Biochemist: The target is the flagellar assembly factor FliW from Paenibacillus: MVIETLSWGSLNISNNRVYKFPRGVPGFENETQFALIDGEEGPFYYLQSVKNKMVSFLLVDPFLFYPDYEFDLPDHETEELGIKDEVLIRCIVTVREPWDTSTINLLAPVVLNPKNLIGRQIVLNRANYRTKHGLLDFLINQGFKKDGE

The starting minibinder is: DESLEEPGIAVLPPGRGFKRVTLAGVMEGFKERLGLTDEEYEELRSLYRRLRELLSRVDPDKITPEEARELREVIRRIWEVRRRIVRERLAERQ

Structural biologist: Every structure and outcome here comes from a computational prediction, with none measured in an assay.

Biochemist: Round 1 makes the binder substitutions L12R, L23Y and R76F. What happens?

Structural biologist: L12 rests on target D85 and V87, L23 on target F63 and P67, and R76 grazes target F144. The variant is predicted to bind much worse, so the starting design remains the template. No reliable pose emerges to show which substitution is responsible.

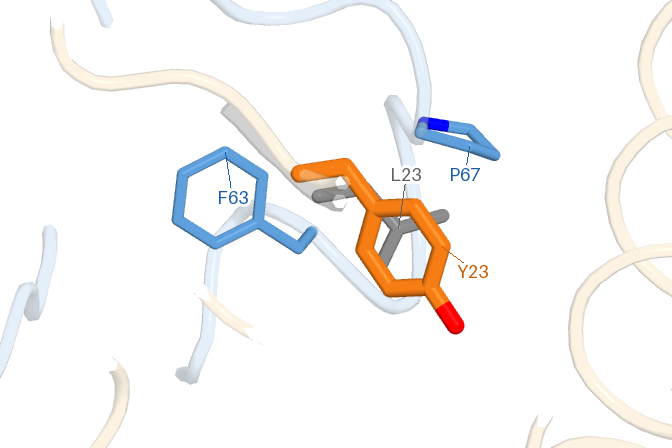
Binder L23Y beside target F63 and P67, with the old side chain gray, the new one orange and target residues blue. In every panel, a dashed line is a polar contact in that particular model; the text goes by what most predictions agree on, which may be fewer bonds.

Biochemist: What about V11R, K19R and L71I in round 2?

Structural biologist: Loop residue V11 brushes target D85, strand residue K19 pairs backbones with target L73, and L71 in the third helix grazes target L136 and L139. The predicted effect is positive, and this becomes the template. R11 forms a salt bridge to target D85, while R19 keeps its pairing and adds a hydrogen bond to the target's K84 backbone. I71 has no steady contact. The new polar links plausibly outweigh a lost backbone hydrogen bond from binder P7 to target R90.

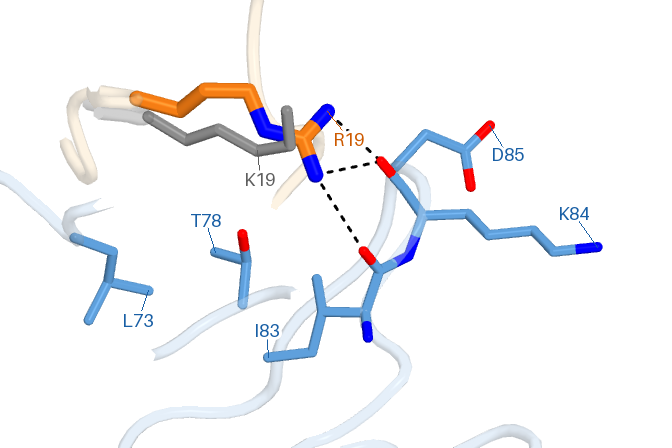
Binder K19R with target L73, T78, I83, K84 and D85.

Biochemist: Round 3 brings E2P, P7G and G15S.

Structural biologist: None of these loop residues touches the target steadily. The calculation favors the set, which is carried forward. P2 lies against target N16, S15 hydrogen-bonds to target D75, and G7 skims target Y45, D61 and R90. The added contacts may explain the gain, although binder R33 loses a salt bridge to target E86.

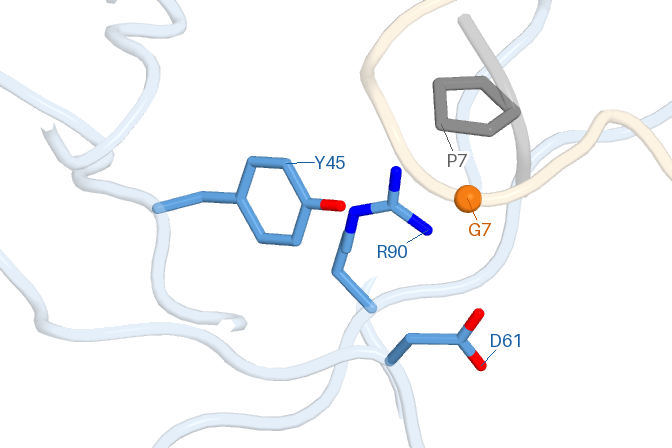
Binder P7G near target Y45, D61 and R90.

Biochemist: How do E5R, F18G and G29F fare in round 4?

Structural biologist: Only F18, in the strand, has a steady partner, target D72. This variant is expected to be a much weaker binder and is dropped. It cannot be placed reliably, so I can only suggest that glycine removes packing and loosens the strand.

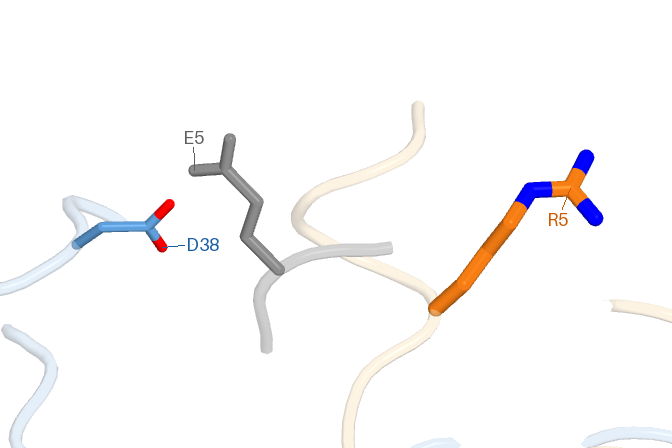
Binder E5R, overlaid on the earlier pose, near target D38.

Biochemist: And round 5, with E6L, V26I and L51N?

Structural biologist: Loop residue E6 forms salt bridges to target R17 and R90 and touches target L88, but sits near the like-charged target D38. In the helices, V26 meets target F63 and L51 meets target P67. The combination is predicted to bind better and becomes the template. L6 has no steady contact, I26 stays on target F63, and N51 hydrogen-bonds to the target's L64 backbone. Binder R33 regains its bridge, and binder Y48 and R72 settle against target L64 and L139, respectively. These gains, perhaps with less charge repulsion, seem to outweigh the lost bridges.

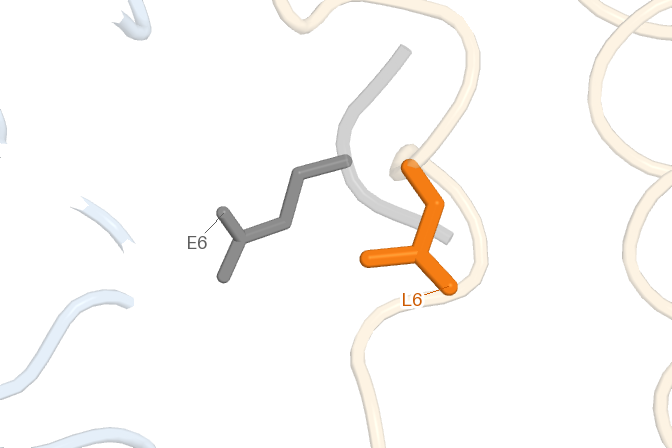
Binder E6L, with the old binder overlaid on the new pose and no target residue close enough to draw.

Biochemist: Round 6 tries V21L, L55A and A68T.

Structural biologist: V21 pairs backbones with target F71 and nestles among target F71, L73 and I89. L55 covers target P67, and A68 meets target F138. The set is computed to be strongly unfavorable and is discarded. L21 keeps its partners and adds target V87, but A55 trades target P67 for L139, and both T68 and binder I63 lose their packing against target F138. The cost may therefore lie around the helices.

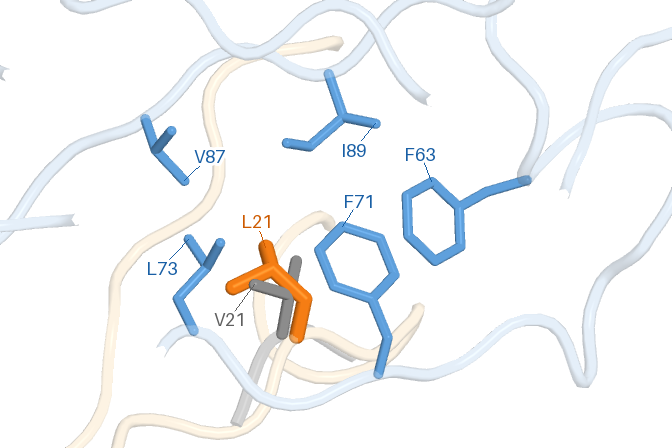
Binder V21L among target F63, F71, L73, V87 and I89.

Biochemist: What do L12F, G17Y and R82F do in round 7?

Structural biologist: L12 and G17 make backbone hydrogen bonds to target D85 and D75, respectively, and R82 has a salt bridge to target D61. The predicted effect is strongly negative, leaving the template unchanged. There is no dependable pose. Phenylalanine cannot keep the bridge, and rings might crowd the loop.

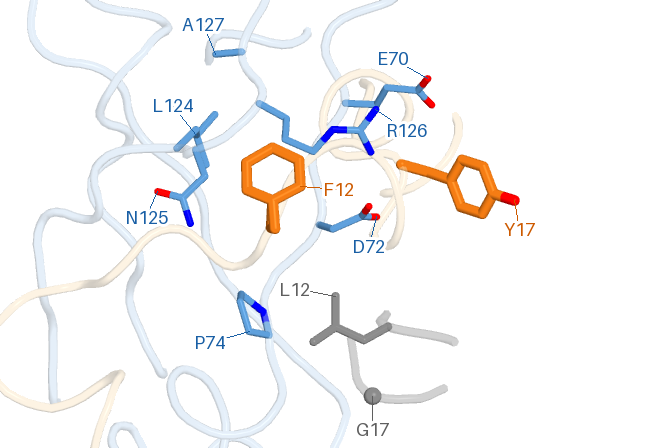
Binder L12F and G17Y, overlaid on the earlier pose, with target residues including E70, D72, P74 and R126.

Biochemist: Round 8 combines E5D, R19W and A68I.

Structural biologist: In this template E5 hydrogen-bonds to target Y45, R19 to the backbone of target L73 and K84, and A68 touches target F138. The calculation strongly disfavors the variant, so the template stays. D5 loses contact, W19 exchanges the K84 bond for packing against target T78, and I68 spreads over target F138, L139 and Q142. Meanwhile binder I9 and A10 lose their hold, suggesting that the extra packing cannot compensate for a loosened loop.

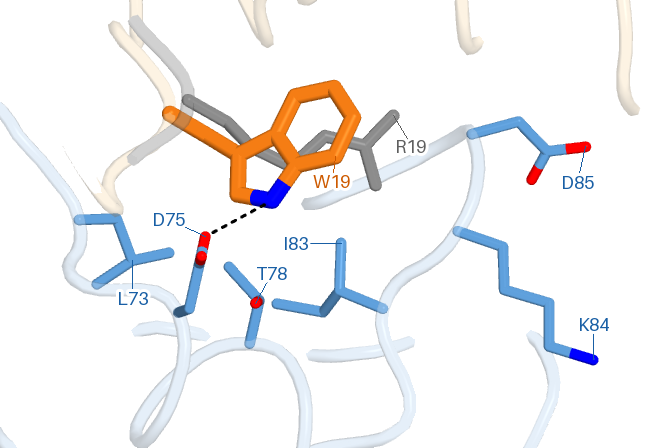
Binder R19W with target L73, D75, T78, I83, K84 and D85.

Biochemist: What about L12I, L23I and R72Q in round 9?

Structural biologist: L12 lies on target D85 and V87, L23 on target F63 and P67, and R72 along target L139, Q142 and F144. This design is predicted to bind far worse and is set aside. Both isoleucines keep those partners, Q72 moves to target F138, and binder S15 loses its bond to target D75. The contacts do not readily explain so large a drop.

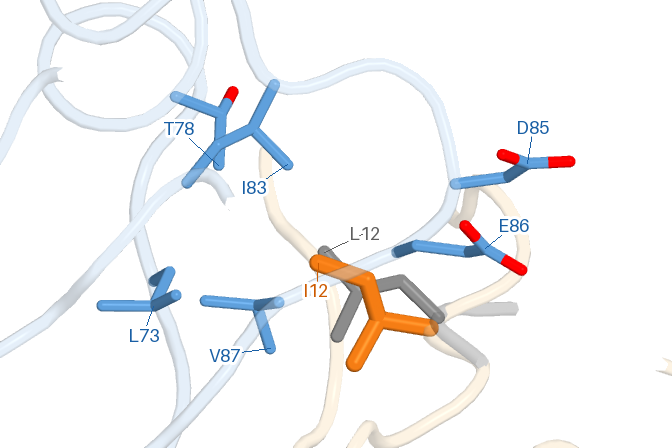
Binder L12I with target residues including I83, D85 and V87.

Biochemist: Round 10 changes the third helix with R69K, R72D and W79H.

Structural biologist: R69 has no steady partner, R72 lies along target L139, Q142 and F144, and W79 covers target E41, G42 and P43. The changes are computed to be unfavorable and are not kept. K69 stays free, D72 touches target F138 and L139, and H79 hydrogen-bonds to the target's G42 backbone but leaves target E41. The smaller side chains probably cover this surface less well.

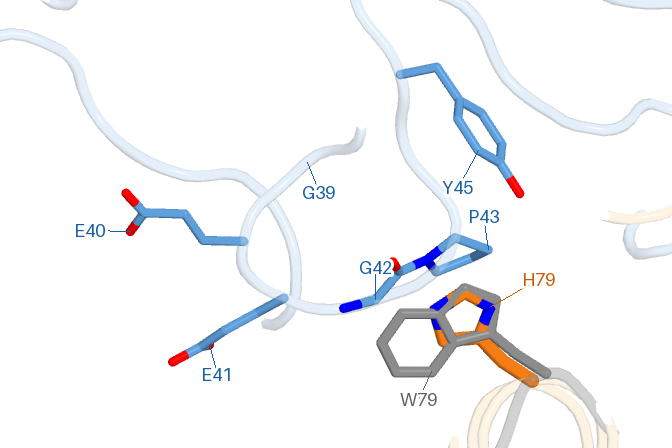
Binder W79H beside target G39 through P43 and Y45.

Biochemist: And R20K, N51S and I63V in round 11?

Structural biologist: R20 forms salt bridges to target E70 and D72, N51 bonds to the target's L64 backbone, and I63 touches target F138. A weaker binder is expected, so the template stands. K20 bridges only to target D72, S51 merely brushes target P67, and V63 keeps its partner. The lost polar links are a plausible cause, since arginine can span neighboring acids more readily than lysine.

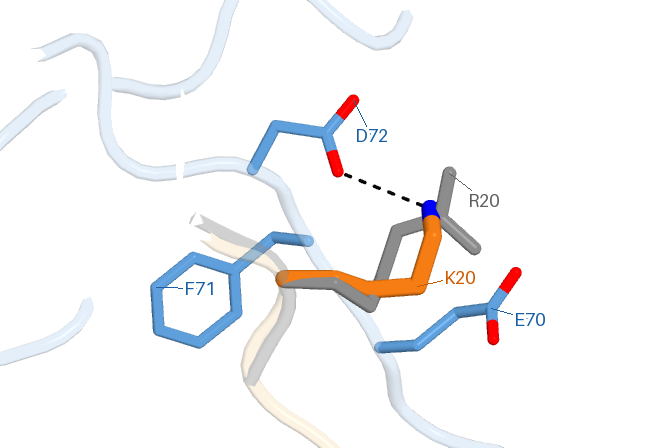
Binder R20K beside target E70, F71 and D72.

Biochemist: Round 12 has R11H, L12M and R33H.

Structural biologist: R11 and R33 form salt bridges to target D85 and E86, respectively, and L12 pairs backbones with target D85. The predicted effect is large and negative, and none is retained. H11 hardly reaches its partner, H33 makes only a hydrogen bond, and M12 lies against target L73 and V87 without the backbone pairing. Histidine, shorter and mostly neutral, probably suits this acidic patch less than arginine.

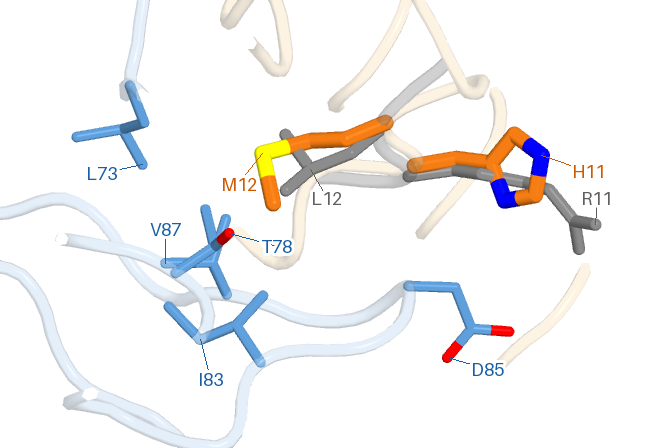
Binder L12M and R11H with target L73, T78, I83, D85 and V87.

Biochemist: What happens with E5W, L23F and R69Y in round 13?

Structural biologist: E5 engages target Y45, L23 sits on target F63 and P67, and R69 is free. The calculation heavily disfavors this set, which is dropped. The binder shifts, W5 and Y69 find no steady partners, and F23 only grazes target F63, P67 and Y69. A ring may fit poorly at binder position 23, consistent with round 1, though neither round isolates it.

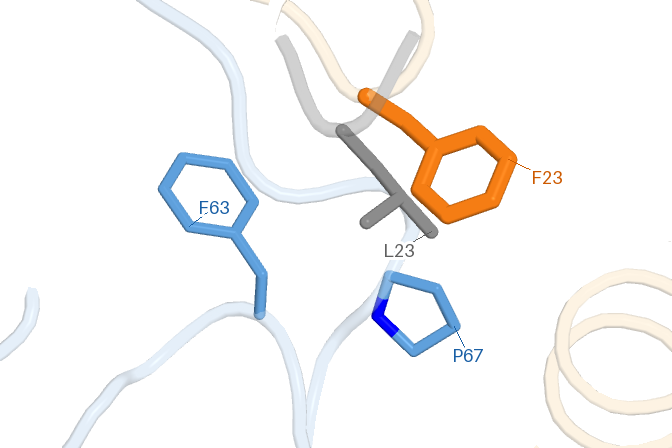
Binder L23F beside target F63 and P67.

Biochemist: Round 14 introduces P2E, P14K and F18V.

Structural biologist: P2 now just brushes target R17, P14 has no steady contact, and F18 rests on target D72. The variant is predicted to bind worse, and the template holds. E2 is free, K14 grazes target D75, and V18 touches target D72 and P74. Binder R11 and L12 both let go of target D85, perhaps because removing a nearby proline makes their loop more flexible.

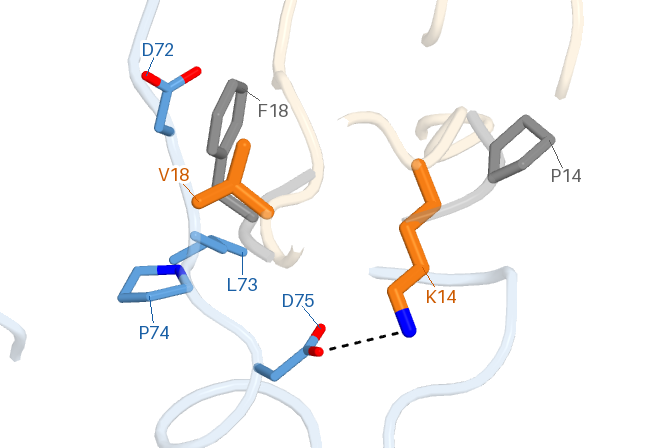
Binder F18V and P14K with target D72, L73, P74 and D75.

Biochemist: How about D1Q, V21K and R72L in round 15?

Structural biologist: D1 skims target S14, N16 and R17, V21 sits among target F71, L73 and I89, and R72 lies along target L139, Q142 and F144. This is expected to be a far weaker binder and is discarded. No trustworthy pose results, but placing a charged lysine in a hydrophobic pocket is a likely cost.

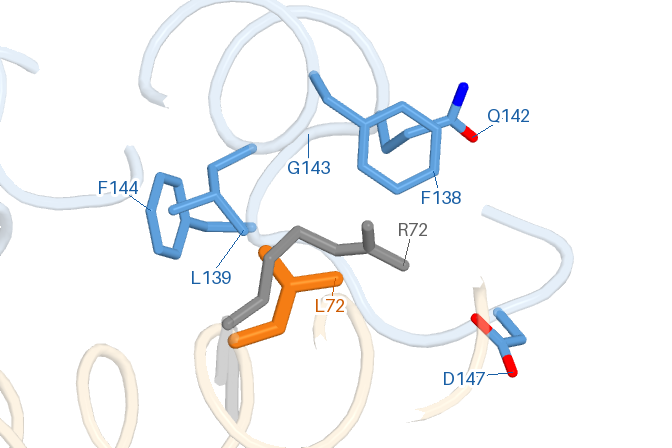
Binder R72L, overlaid on the earlier pose, with target residues including F138, L139, Q142 and F144.

Biochemist: Round 16 uses L12M, R52H and P60A.

Structural biologist: L12 holds target D85 and V87, R52 touches target P67 and bridges to target D68, and P60 meets target L135. The set is computed to be unfavorable and is not adopted. The pose moves, M12 and A60 lose contact, and H52 replaces the salt bridge with a hydrogen bond. Binder I9 and A10 also lose contacts, so methionine may anchor the loop poorly, as in round 12.

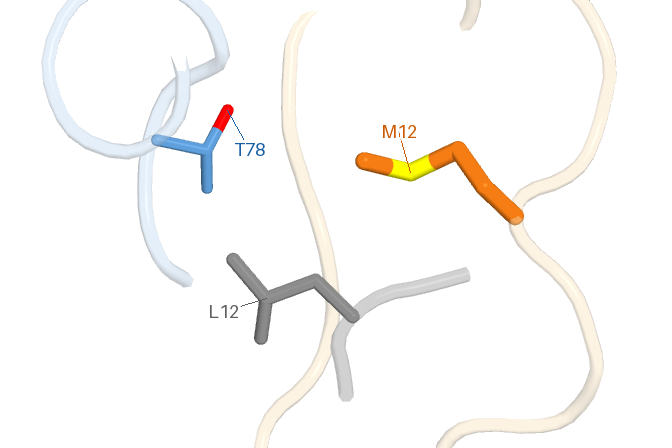
Binder L12M near target T78, with the old binder overlaid on the new pose.

Biochemist: And L12R, I26D and I63E in round 17?

Structural biologist: L12 rests on target D85 and V87, I26 on target F63, and I63 on target F138. The predicted effect is strongly negative, so the template stays. In a shifted pose, R12 only brushes target D72, E63 is unpartnered, and D26 remains on target F63 but approaches the like-charged target D61. Charges probably suit these largely hydrophobic sites poorly.

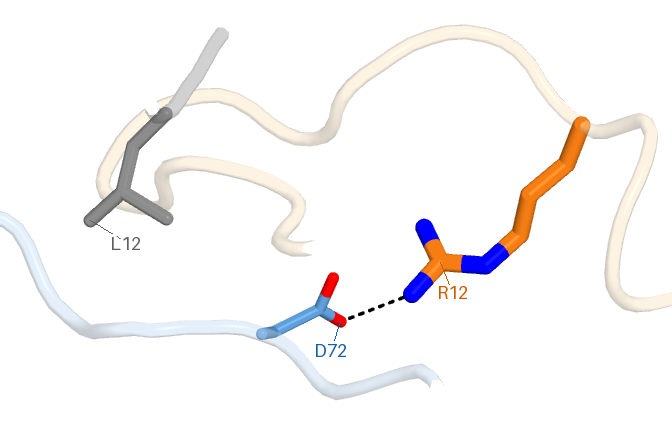
Binder L12R near target D72, with the old binder overlaid on the new pose.

Biochemist: Round 18 makes R11L, L23I and P65L.

Structural biologist: R11 bridges to target D85, L23 touches target F63 and P67, and P65 grazes target F138. The calculation disfavors the variant, and it is dropped. L11 only skims target D85 and E86, I23 keeps its partners, and L65 has none. Losing the salt bridge is the simplest explanation, although isoleucine's different shape could contribute.

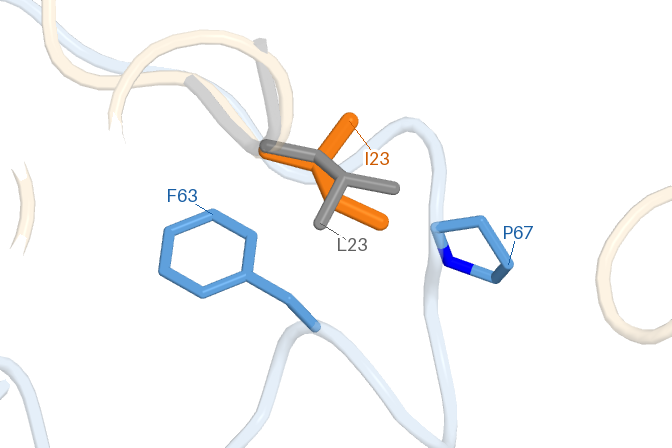
Binder L23I beside target F63 and P67.

Biochemist: Which design is best overall?

Structural biologist: The round 5 template, which carries E2P, E6L, P7G, V11R, G15S, K19R, V26I, L51N and L71I, is predicted to bind much better than the start: DPSLELGGIARLPPSRGFRRVTLAGIMEGFKERLGLTDEEYEELRSLYRRNRELLSRVDPDKITPEEAREIREVIRRIWEVRRRIVRERLAERQ

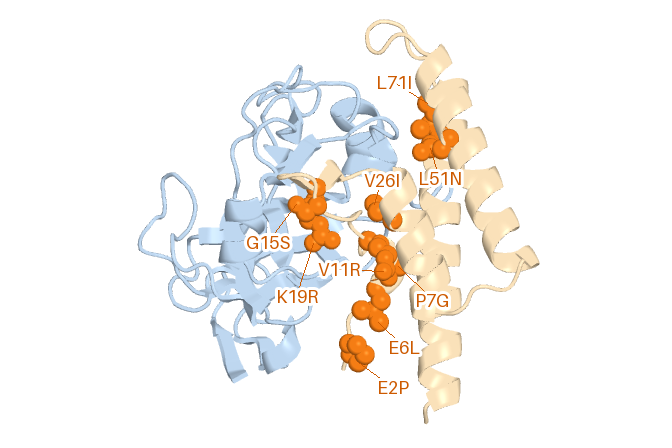
The whole final complex, with the target pale blue, the binder pale orange and side chains that differ from the start as orange spheres.

Biochemist: So what does FliW want from a binder?

Structural biologist: Substitutions always come in groups here, so individual preferences are inferences. The predictions favor a loop and strand that pair with the target backbone through binder positions 10, 12, 17, 19 and 21. They favor aliphatic side chains on the hydrophobic patches: leucine at 12 against target V87, valine at 21 among target F71, L73 and I89, and leucine at 23 and isoleucine at 26 on target F63.

Around these, they favor binder arginines at 11, 20, 33, 52 and 82 facing target acids, and hydrogen bonds from binder S15, R19 and N51. Binder I63 and A68 cover target F138, while the large R72 and W79 cover the surfaces near target F144 and P43. The calculation disfavors designs that put charges at the hydrophobic sites, replace binder L12, place rings at binder position 23 or shorten the bridging arginines. Not every salt bridge is needed, however, since the best predicted design gives up those of binder E6.